# Nanobody variants against a bacterial tRNA methyltransferase domain protein

The target is a bacterial tRNA (guanine-N(1)-)-methyltransferase C-terminal domain-containing protein.

Target sequence: MYLYIGLVHYPVYNKNSKIIASAITTVDLHDLSRLARTYNARKFFVITPLEDQQLLVEKVIRHWTKGYGARYNPNRKEAIELVAVSPSLEQTIEKITEFEGKTPLIIATDASKENGRYISYEKARSIVFNDDVVILIFGTAWGLDKTVLNQADYVLDPVSGRMGYNHLSVRAAAAIILDRLAGARL

Starting nanobody, numbered sequentially: QVQLQESGGGLVQAGGSLRLSCAASGRIGRPLINGWFRKAPGKEREFVAAIRWLVGTTYYADSVKGRFAFSRDNAKNTVYLQMNSLKPEDTAVYYCVATLKLSDLTPDESVYQYWGQGTQVTVSS

Backbone model:
Amino acid sequence: MYLYIGLVHYPVYNKNSKIIASAITTVDLHDLSRLARTYNARKFFVITPLEDQQLLVEKVIRHWTKGYGARYNPNRKEAIELVAVSPSLEQTIEKITEFEGKTPLIIATDASKENGRYISYEKARSIVFNDDVVILIFGTAWGLDKTVLNQADYVLDPVSGRMGYNHLSVRAAAAIILDRLAGARL
Amino acid sequence: QVQLQESGGGLVQAGGSLRLSCAASGRIGRPLINGWFRKAPGKEREFVAAIRWLVGTTYYADSVKGRFAFSRDNAKNTVYLQMNSLKPEDTAVYYCVATLKLSDLTPDESVYQYWGQGTQVTVSS
């Protein structure tokens, strides 16, 4: 399994359907890195072009891997070690290609449903467990921009309840999706 | 061992059209940049076009702008060069090129790690 996780802060939509760079949150870093570690992802990329946000991520990494946090909570160190920062999805794909010698398949997640390239969770799970390199990308704010979705090889159906509610936080959606794709069965 | 396989070359009348195809074989997956170079008899090899695969940004030599168009098929990991309004001056061996590294210098031959065998395009007057 050659699984990578990406949290995309740009380009994403705000409430008014404008393209923005969303701010990182430290709770996302901690929760998604723990998910990445739990499901044996190789890296968790935080994707933002904003240099101040990149520096903030780097400070959090340093604190929990080499500073006081590393000595205080070695389990959190083990998860945060998976975090990397990258300025764009394209550069993230380049870094993964350098690591693996092969470009990854891109699986996007989307809160809304559009026609076309959607793939079942069962089929996506089979891709994740084969010899392919895979990056699973999540959007922040009001979701991934259309240009990012068009770059994906596959798009997963949104996580929803039986009554059509599909407005989970990214952290909750990522937990459910990762368990479906990379978790143990029964 | 990575190989780029060109197809779609051939003989065509001036004003005609051809579509070149390039597919990568081997373990590398989809390149980050694909391109085309050409070599005419008595001329230096020259840049024709490039595409940044993921974002879809294209670059063209001035001599082909408006006549040649890049496209891609993600499902087949194949790029296409549609060549319209062909001129005798377009007669050359066309080489598909690719790299797994991003670069702003797409016309520069040194950017490209992989080169195809070439396909002959002949435009009769």
């Amino acid at each position: 399994m050659y699984l990578y996780i990406g949290l995309v802060h740009y380009p994403v939509y705000n409430k008014n359907s404008k393209i923005i760079a969303s701010a990182i949150t430290t709770v996302d870093l901690h929760d998604l890195s723990r998910l990445a570690r739990t499901y044996n992802a190789r890296k968790f990329f935080v994707i933002t072009p904003l240099e101040d946000q990149q520096l903030l991520v780097e400070k959090v990494i340093r604190h929990w891997t080499k500073g006081y946090g590393a000595r205080y909570n070695p389990n959190r160190k083990e998860a945060i070690e998976l975090v990397a920062v990258s300025p764009s999805l394209e550069q993230t794909i380049e870094k993964i290609t350098e690591f693996e010698g092969k470009t990854p398949l891109i699986i996007a997640t989307d809160a809304s449903k559009e026609n076309g390239r959607y793939i079942s969770y069962e089929k996506a799970r089979s891709i994740v467990f084969n010899d392919d390199v895979v990056i699973l990308i999540f959007g922040t704010a009001w979701g991934l921009d259309k240009t990012v979705l068009n770059q994906a090889d596959y798009v997963l159906d949104p996580v929803s309840g039986r009554m059509g509610y599909n407005h989970l936080s990214v952290r909750a959606a990522a937990a459910i999706i990762l368990d479906r794709l990379a978790g143990a069965r029964l | 061992q990575v190989q780029l396989q060109e197809s779609g070359g051939g003989l065509v009348q001036a004003g005609g059209s051809l579509r070149l195809s390039c597919a990568a074989s081997g373990r590398i997956g989809r390149p980050l940049i694909n391109g085309w170079f050409r070599k005419a008899p008595g001329k230096e090899r020259e840049f024709v076009a490039a595409i940044r695969w993921l974002v879809g940004t294209t670059y063209y030599a001035d001599s082909v702008k408006g006549r040649f168009a890049f496209s891609r098929d993600n499902a087949k990991n194949t790029v296409y060069l549609q060549m319209n309004s062909l001129k005798p001056e377009d007669t050359a061996v066309y080489y598909c090129v690719a790299t797994l590294k991003l670069s702003d210098l797409t016309p520069d031959e040194s950017v490209y790690q992989y080169w195809g065998q070439g396909t002959q395009v002949t435009v009769s007057s």

All structures and binding outcomes here are computed predictions, not laboratory measurements.

## 1. L100W

In the starting design, the initial reference, CDR3 residue L100 rests against target T97. Tryptophan is predicted to bind better and becomes the reference. It keeps that contact and hydrogen-bonds to target T103, while binder I28 also reaches T97. The indole probably helps by offering both a broad surface and a donor.

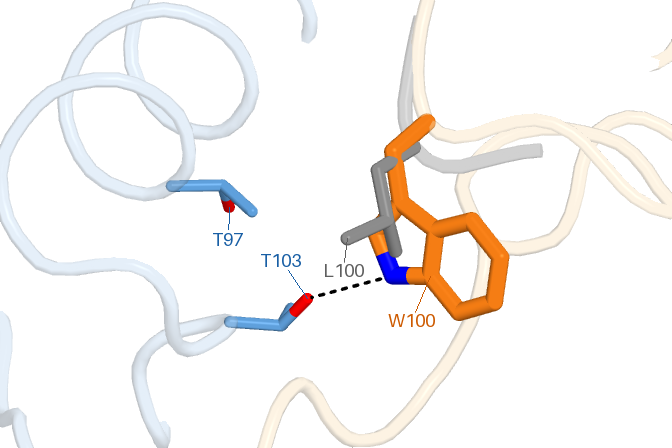
L100W beside target T97 and T103, with the old side chain gray, the new orange and target residues blue. Throughout, dashed lines are the polar contacts of just the one model drawn; only those that persist from model to model count as bonds in the text.

## 2. W100Q, L102N

W100 touches target T97 and T103. L102 lies against target helix residues E90, Q91 and E94, with a backbone hydrogen bond to E94. The predicted effect is strongly negative, and no reliable pose emerges. Amides may pack too poorly here, although the helix face is polar.

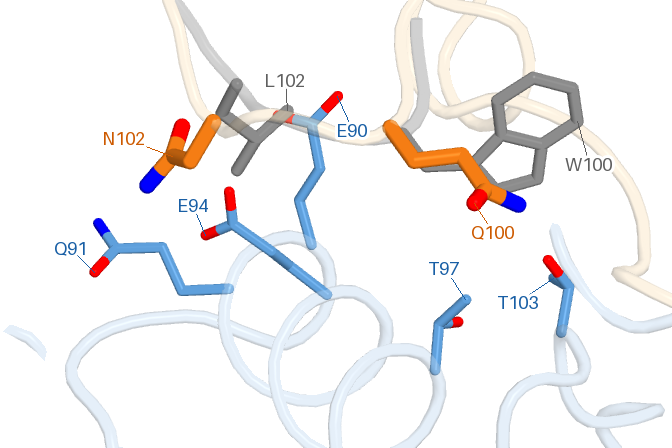
W100Q and L102N overlaid on the reference pose, with target E90, Q91, E94, T97 and T103.

## 3. L102Y

Only L102, which covers target E90, Q91 and E94, changes. The variant is predicted to bind worse. Tyrosine keeps the backbone bond but stops packing against E94. Binder L54 also leaves target Q151, and binder R27 approaches the like-charged target K102. Any of these shifts could contribute.

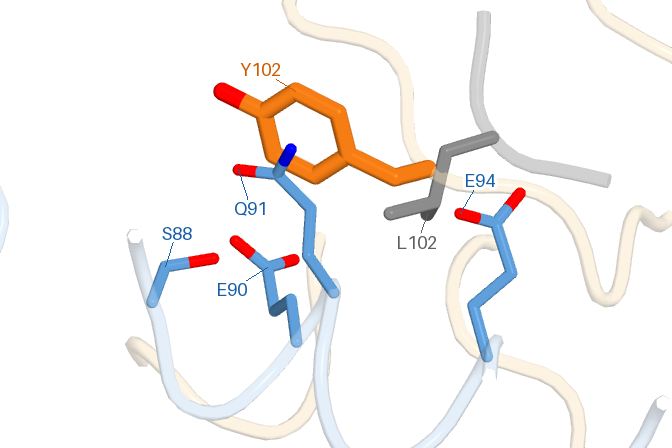
L102Y with target S88, E90, Q91 and E94.

## 4. G56Y, L102Y, L105E

The same L102 change is combined with changes at G56 (CDR2) and L105 (CDR3), neither in steady contact with the target. The modelled interface improves, and all three carry forward. Y56 grazes target T147 and Q151, framework R72 hydrogen-bonds to Q151, and binder L54 trades Q151 for target I93 and I106. E105 makes no lasting contact. Since L102Y alone was unfavorable, the gain probably depends on one or both of its partners.

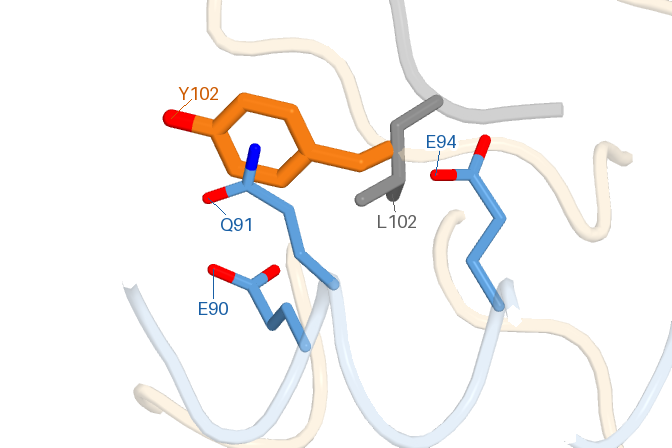
L102Y with target E90, Q91 and E94.

## 5. V55D

V55 in CDR2 packs against target E90. Aspartate is computed to be highly unfavorable, leaving the placement uncertain. A carboxylate beside E90 would plausibly cause repulsion while removing a nonpolar contact.

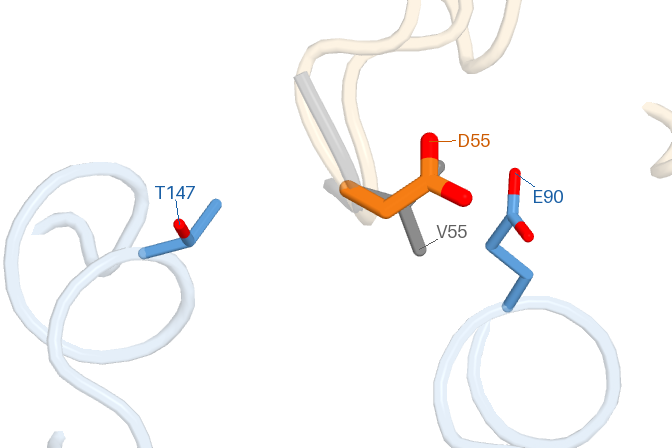
V55D overlaid on the reference pose, with target E90 and T147.

## 6. I28L, Y102M

I28 in CDR1 touches target T97 and hydrogen-bonds through its backbone to target T103. Y102 contacts target E90, Q91 and E94. The pair is predicted to be deleterious. M102 keeps tyrosine's contacts, and L28 keeps the hydrogen bonds but loses T97. That loss may matter, though neither change is isolated.

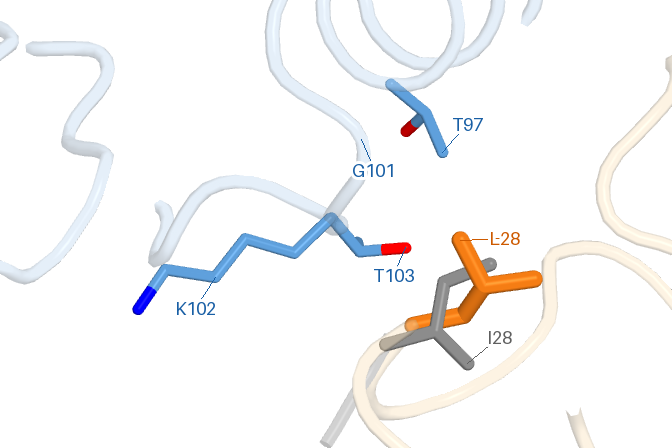
I28L with target T97, G101, K102 and T103.

## 7. P31F, L54V

P31 in CDR1 has no stable contact, while L54 touches target E90, I93 and I106. This variant is predicted to bind better and takes over as the reference. V54 sits against target L89 and E90, and F31 remains out of contact. W100 spreads onto target E94 and E98, and binder K101 exchanges its E98 salt bridge for packing against E94. Binder I28 loses T97, and L32 loses E94. The loops may be settling differently, but the contacts do not reveal which change helps.

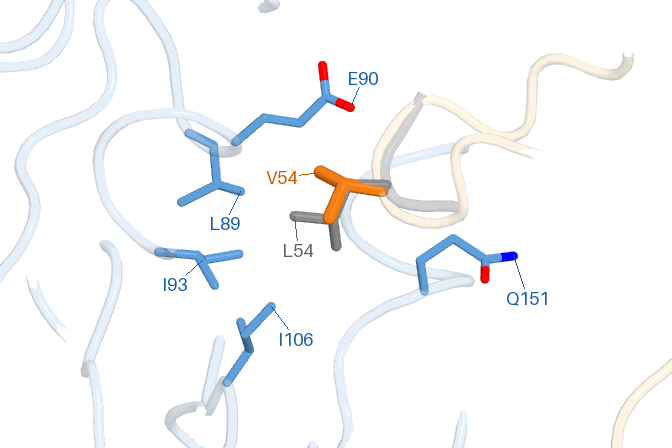
L54V with target L89, E90, I93, I106 and Q151.

## 8. G29P, L32W

Both sites are in CDR1: G29 makes no persistent contact, and L32 nestles against target E90 and I93. The modelled interface deteriorates sharply, without a dependable pose. Proline could distort the loop that bonds to target T103, or tryptophan could crowd the helix.

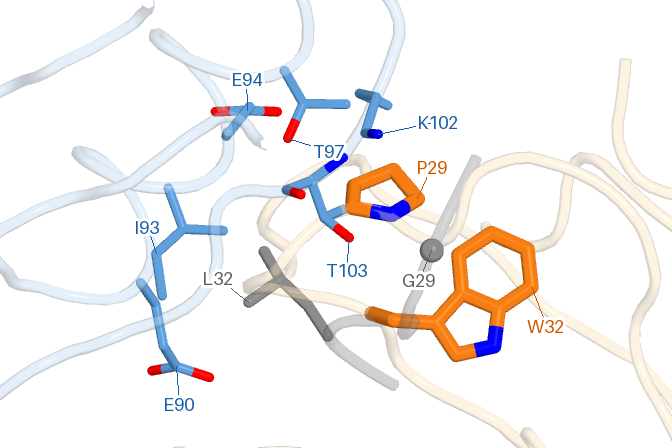
G29P and L32W overlaid on the reference pose, with target E90, I93, E94, T97, K102 and T103.

## 9. Y56G, Y102L

Y56, now packed against target Q151, and Y102, against target E90 and Q91, revert to their starting residues. Predicted binding is far worse. L102 regains packing with target E94, but G56 touches nothing steadily, and the bond from binder R72 to Q151 disappears. Because leucine beat tyrosine at 102 in variant 3, losing Y56 is the likelier cause.

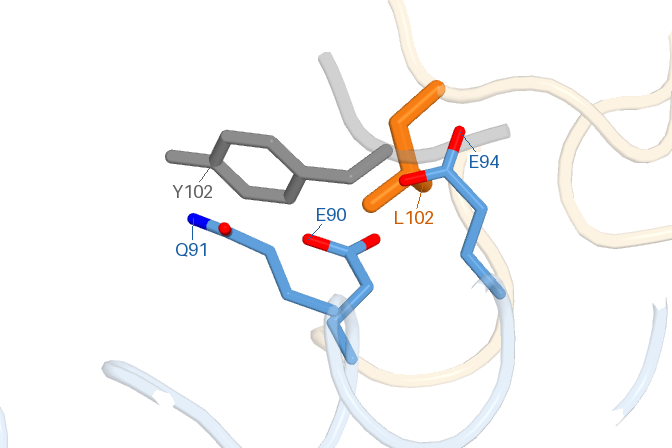
Y102L with target E90, Q91 and E94.

## 10. I28P, W100L, Y102L

I28 bonds to target T103, W100 spans target E94, T97 and E98, and Y102 covers target E90 and Q91. The combination is computed to be very unfavorable. P28, lacking a backbone NH, keeps only part of the T103 bonding, and L100 reaches only T97. These losses probably outweigh the packing that L102 recovers with E94.

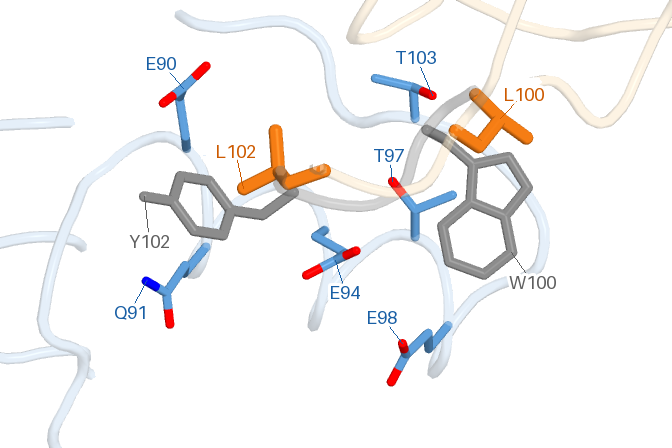
W100L and Y102L with target E90, Q91, E94, T97, E98 and T103.

## 11. R52P

R52 in CDR2 forms a salt bridge with target E90. With proline, the nanobody is predicted to bind much worse and has no well-defined position. Losing the charge pair is a likely cause, and backbone strain could add to it.

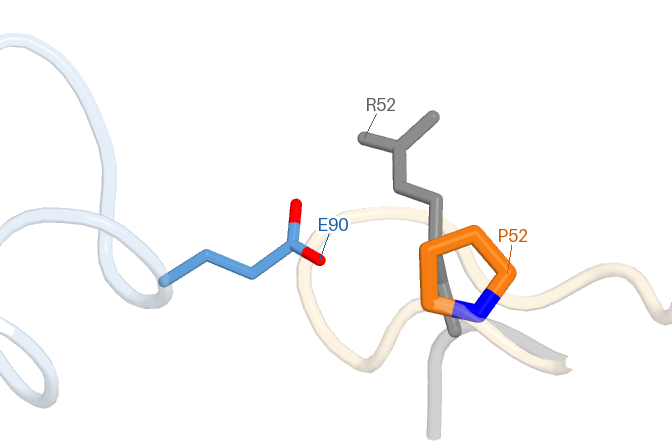
R52P overlaid on the reference pose, with target E90.

## 12. V55G, Y102I

V55 and Y102 both touch target E90, and Y102 also contacts Q91 and E94. The predicted effect is markedly negative, with no trustworthy pose. Glycine removes a packing side chain, as may matter for V55D too, but isoleucine's branched shape could also fit poorly.

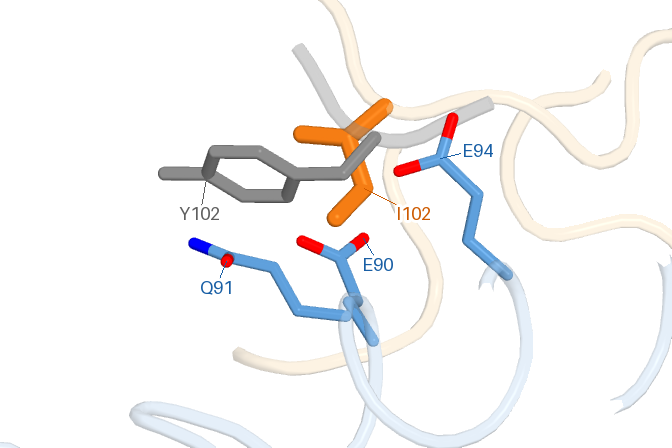
Y102I with target E90, Q91 and E94.

## 13. I28L, R52Y, V54P

These changes affect I28, bonded to target T103, R52, paired with target E90, and V54, against target L89 and E90. Together they are predicted to be severely deleterious, and the complex is not reliably modelled. Losing the salt bridge could suffice, although proline may also reshape CDR2.

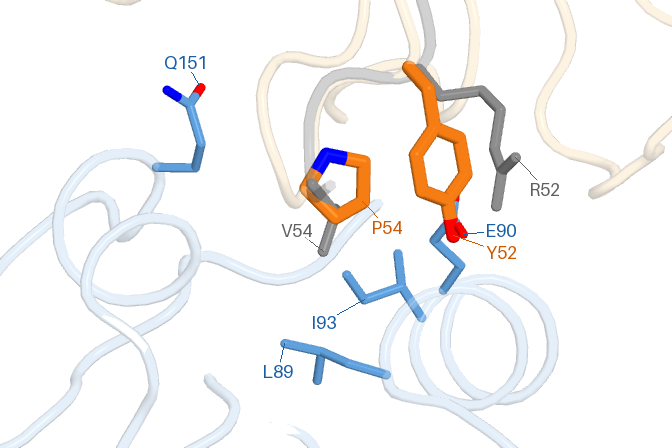
R52Y and V54P overlaid on the reference pose, with target L89, E90, I93 and Q151.

## 14. R52S

Serine replaces R52, the salt-bridge partner of target E90. The modelled interface deteriorates greatly, and the pose is uncertain. Serine imposes none of proline's backbone constraints, so arginine's charge and reach appear to be what matters.

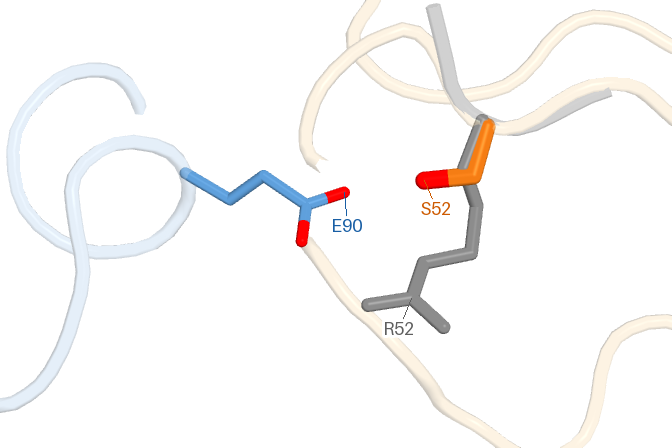
R52S overlaid on the reference pose, with target E90.

## 15. G29H, R30A, L32T

G29 lacks steady contacts, R30 pairs with target D153 and bonds through its backbone to target T103, and L32 touches target E90 and I93. This variant is predicted to bind far worse, with no convincing placement. Removing a salt bridge and shrinking a hydrophobic contact are both plausible causes, as is losing glycine's flexibility.

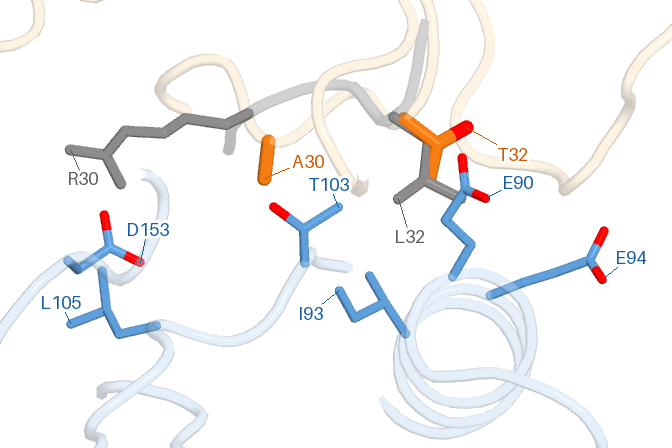
R30A and L32T overlaid on the reference pose, with target E90, I93, E94, T103, L105 and D153.

## 16. L32Y

Tyrosine replaces L32, which sits against target E90 and I93. It is computed to be strongly unfavorable, and no clear pose results. With the tryptophan and threonine variants, this suggests a site suited to leucine's size and nonpolar character, though only tyrosine is tested alone.

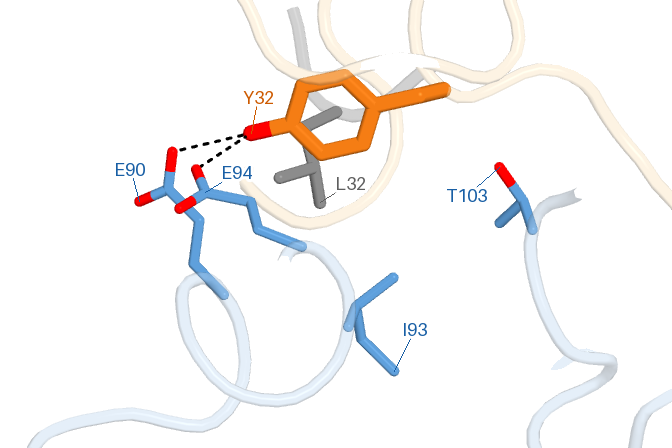
L32Y overlaid on the reference pose, with target E90, I93, E94 and T103.

## What the predictions favor

Variant 7 is the best design overall, carrying P31F, L54V, G56Y, L100W, L102Y and L105E. It has a confidently modelled interface and is predicted to bind far better than the start.

Final nanobody: QVQLQESGGGLVQAGGSLRLSCAASGRIGRFLINGWFRKAPGKEREFVAAIRWVVYTTYYADSVKGRFAFSRDNAKNTVYLQMNSLKPEDTAVYYCVATWKYSDETPDESVYQYWGQGTQVTVSS

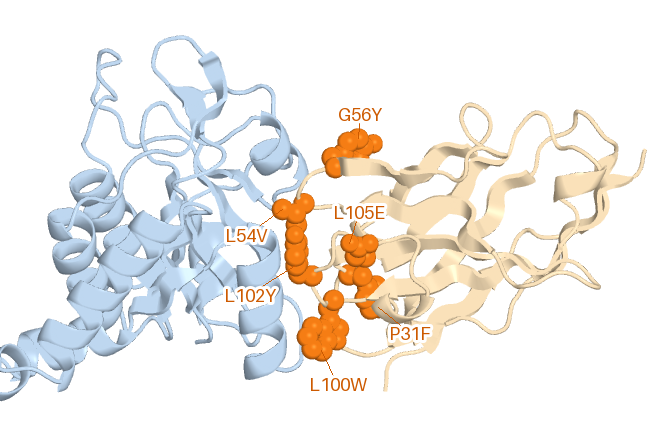
The final complex, with the target pale blue, the binder pale orange and changed side chains as orange spheres.

The predictions favor a binder that covers the acidic target helix from L89 to E98. Target E90 is central, pairing with binder R52 and surrounded by L32, V54, V55 and Y102. Single changes support arginine at 52, leucine at 32, valine over aspartate at 55, and tryptophan over leucine at 100. Position 102 appears to suit a sizeable hydrophobic residue, with no demonstrated advantage for tyrosine.

Beside the helix, the best model uses backbone bonds from binder I28 and R30 to target T103, a salt bridge from R30 to target D153, and binder Y56 and R72 against target Q151. Support for these comes only from combined changes.

The predictions disfavor removing R52, placing negative charge beside target E90, and putting an aromatic ring at binder position 32. Less certainly, they argue against new prolines in CDR1 or CDR2 and against exchanging packing residues for glycine or small polar side chains.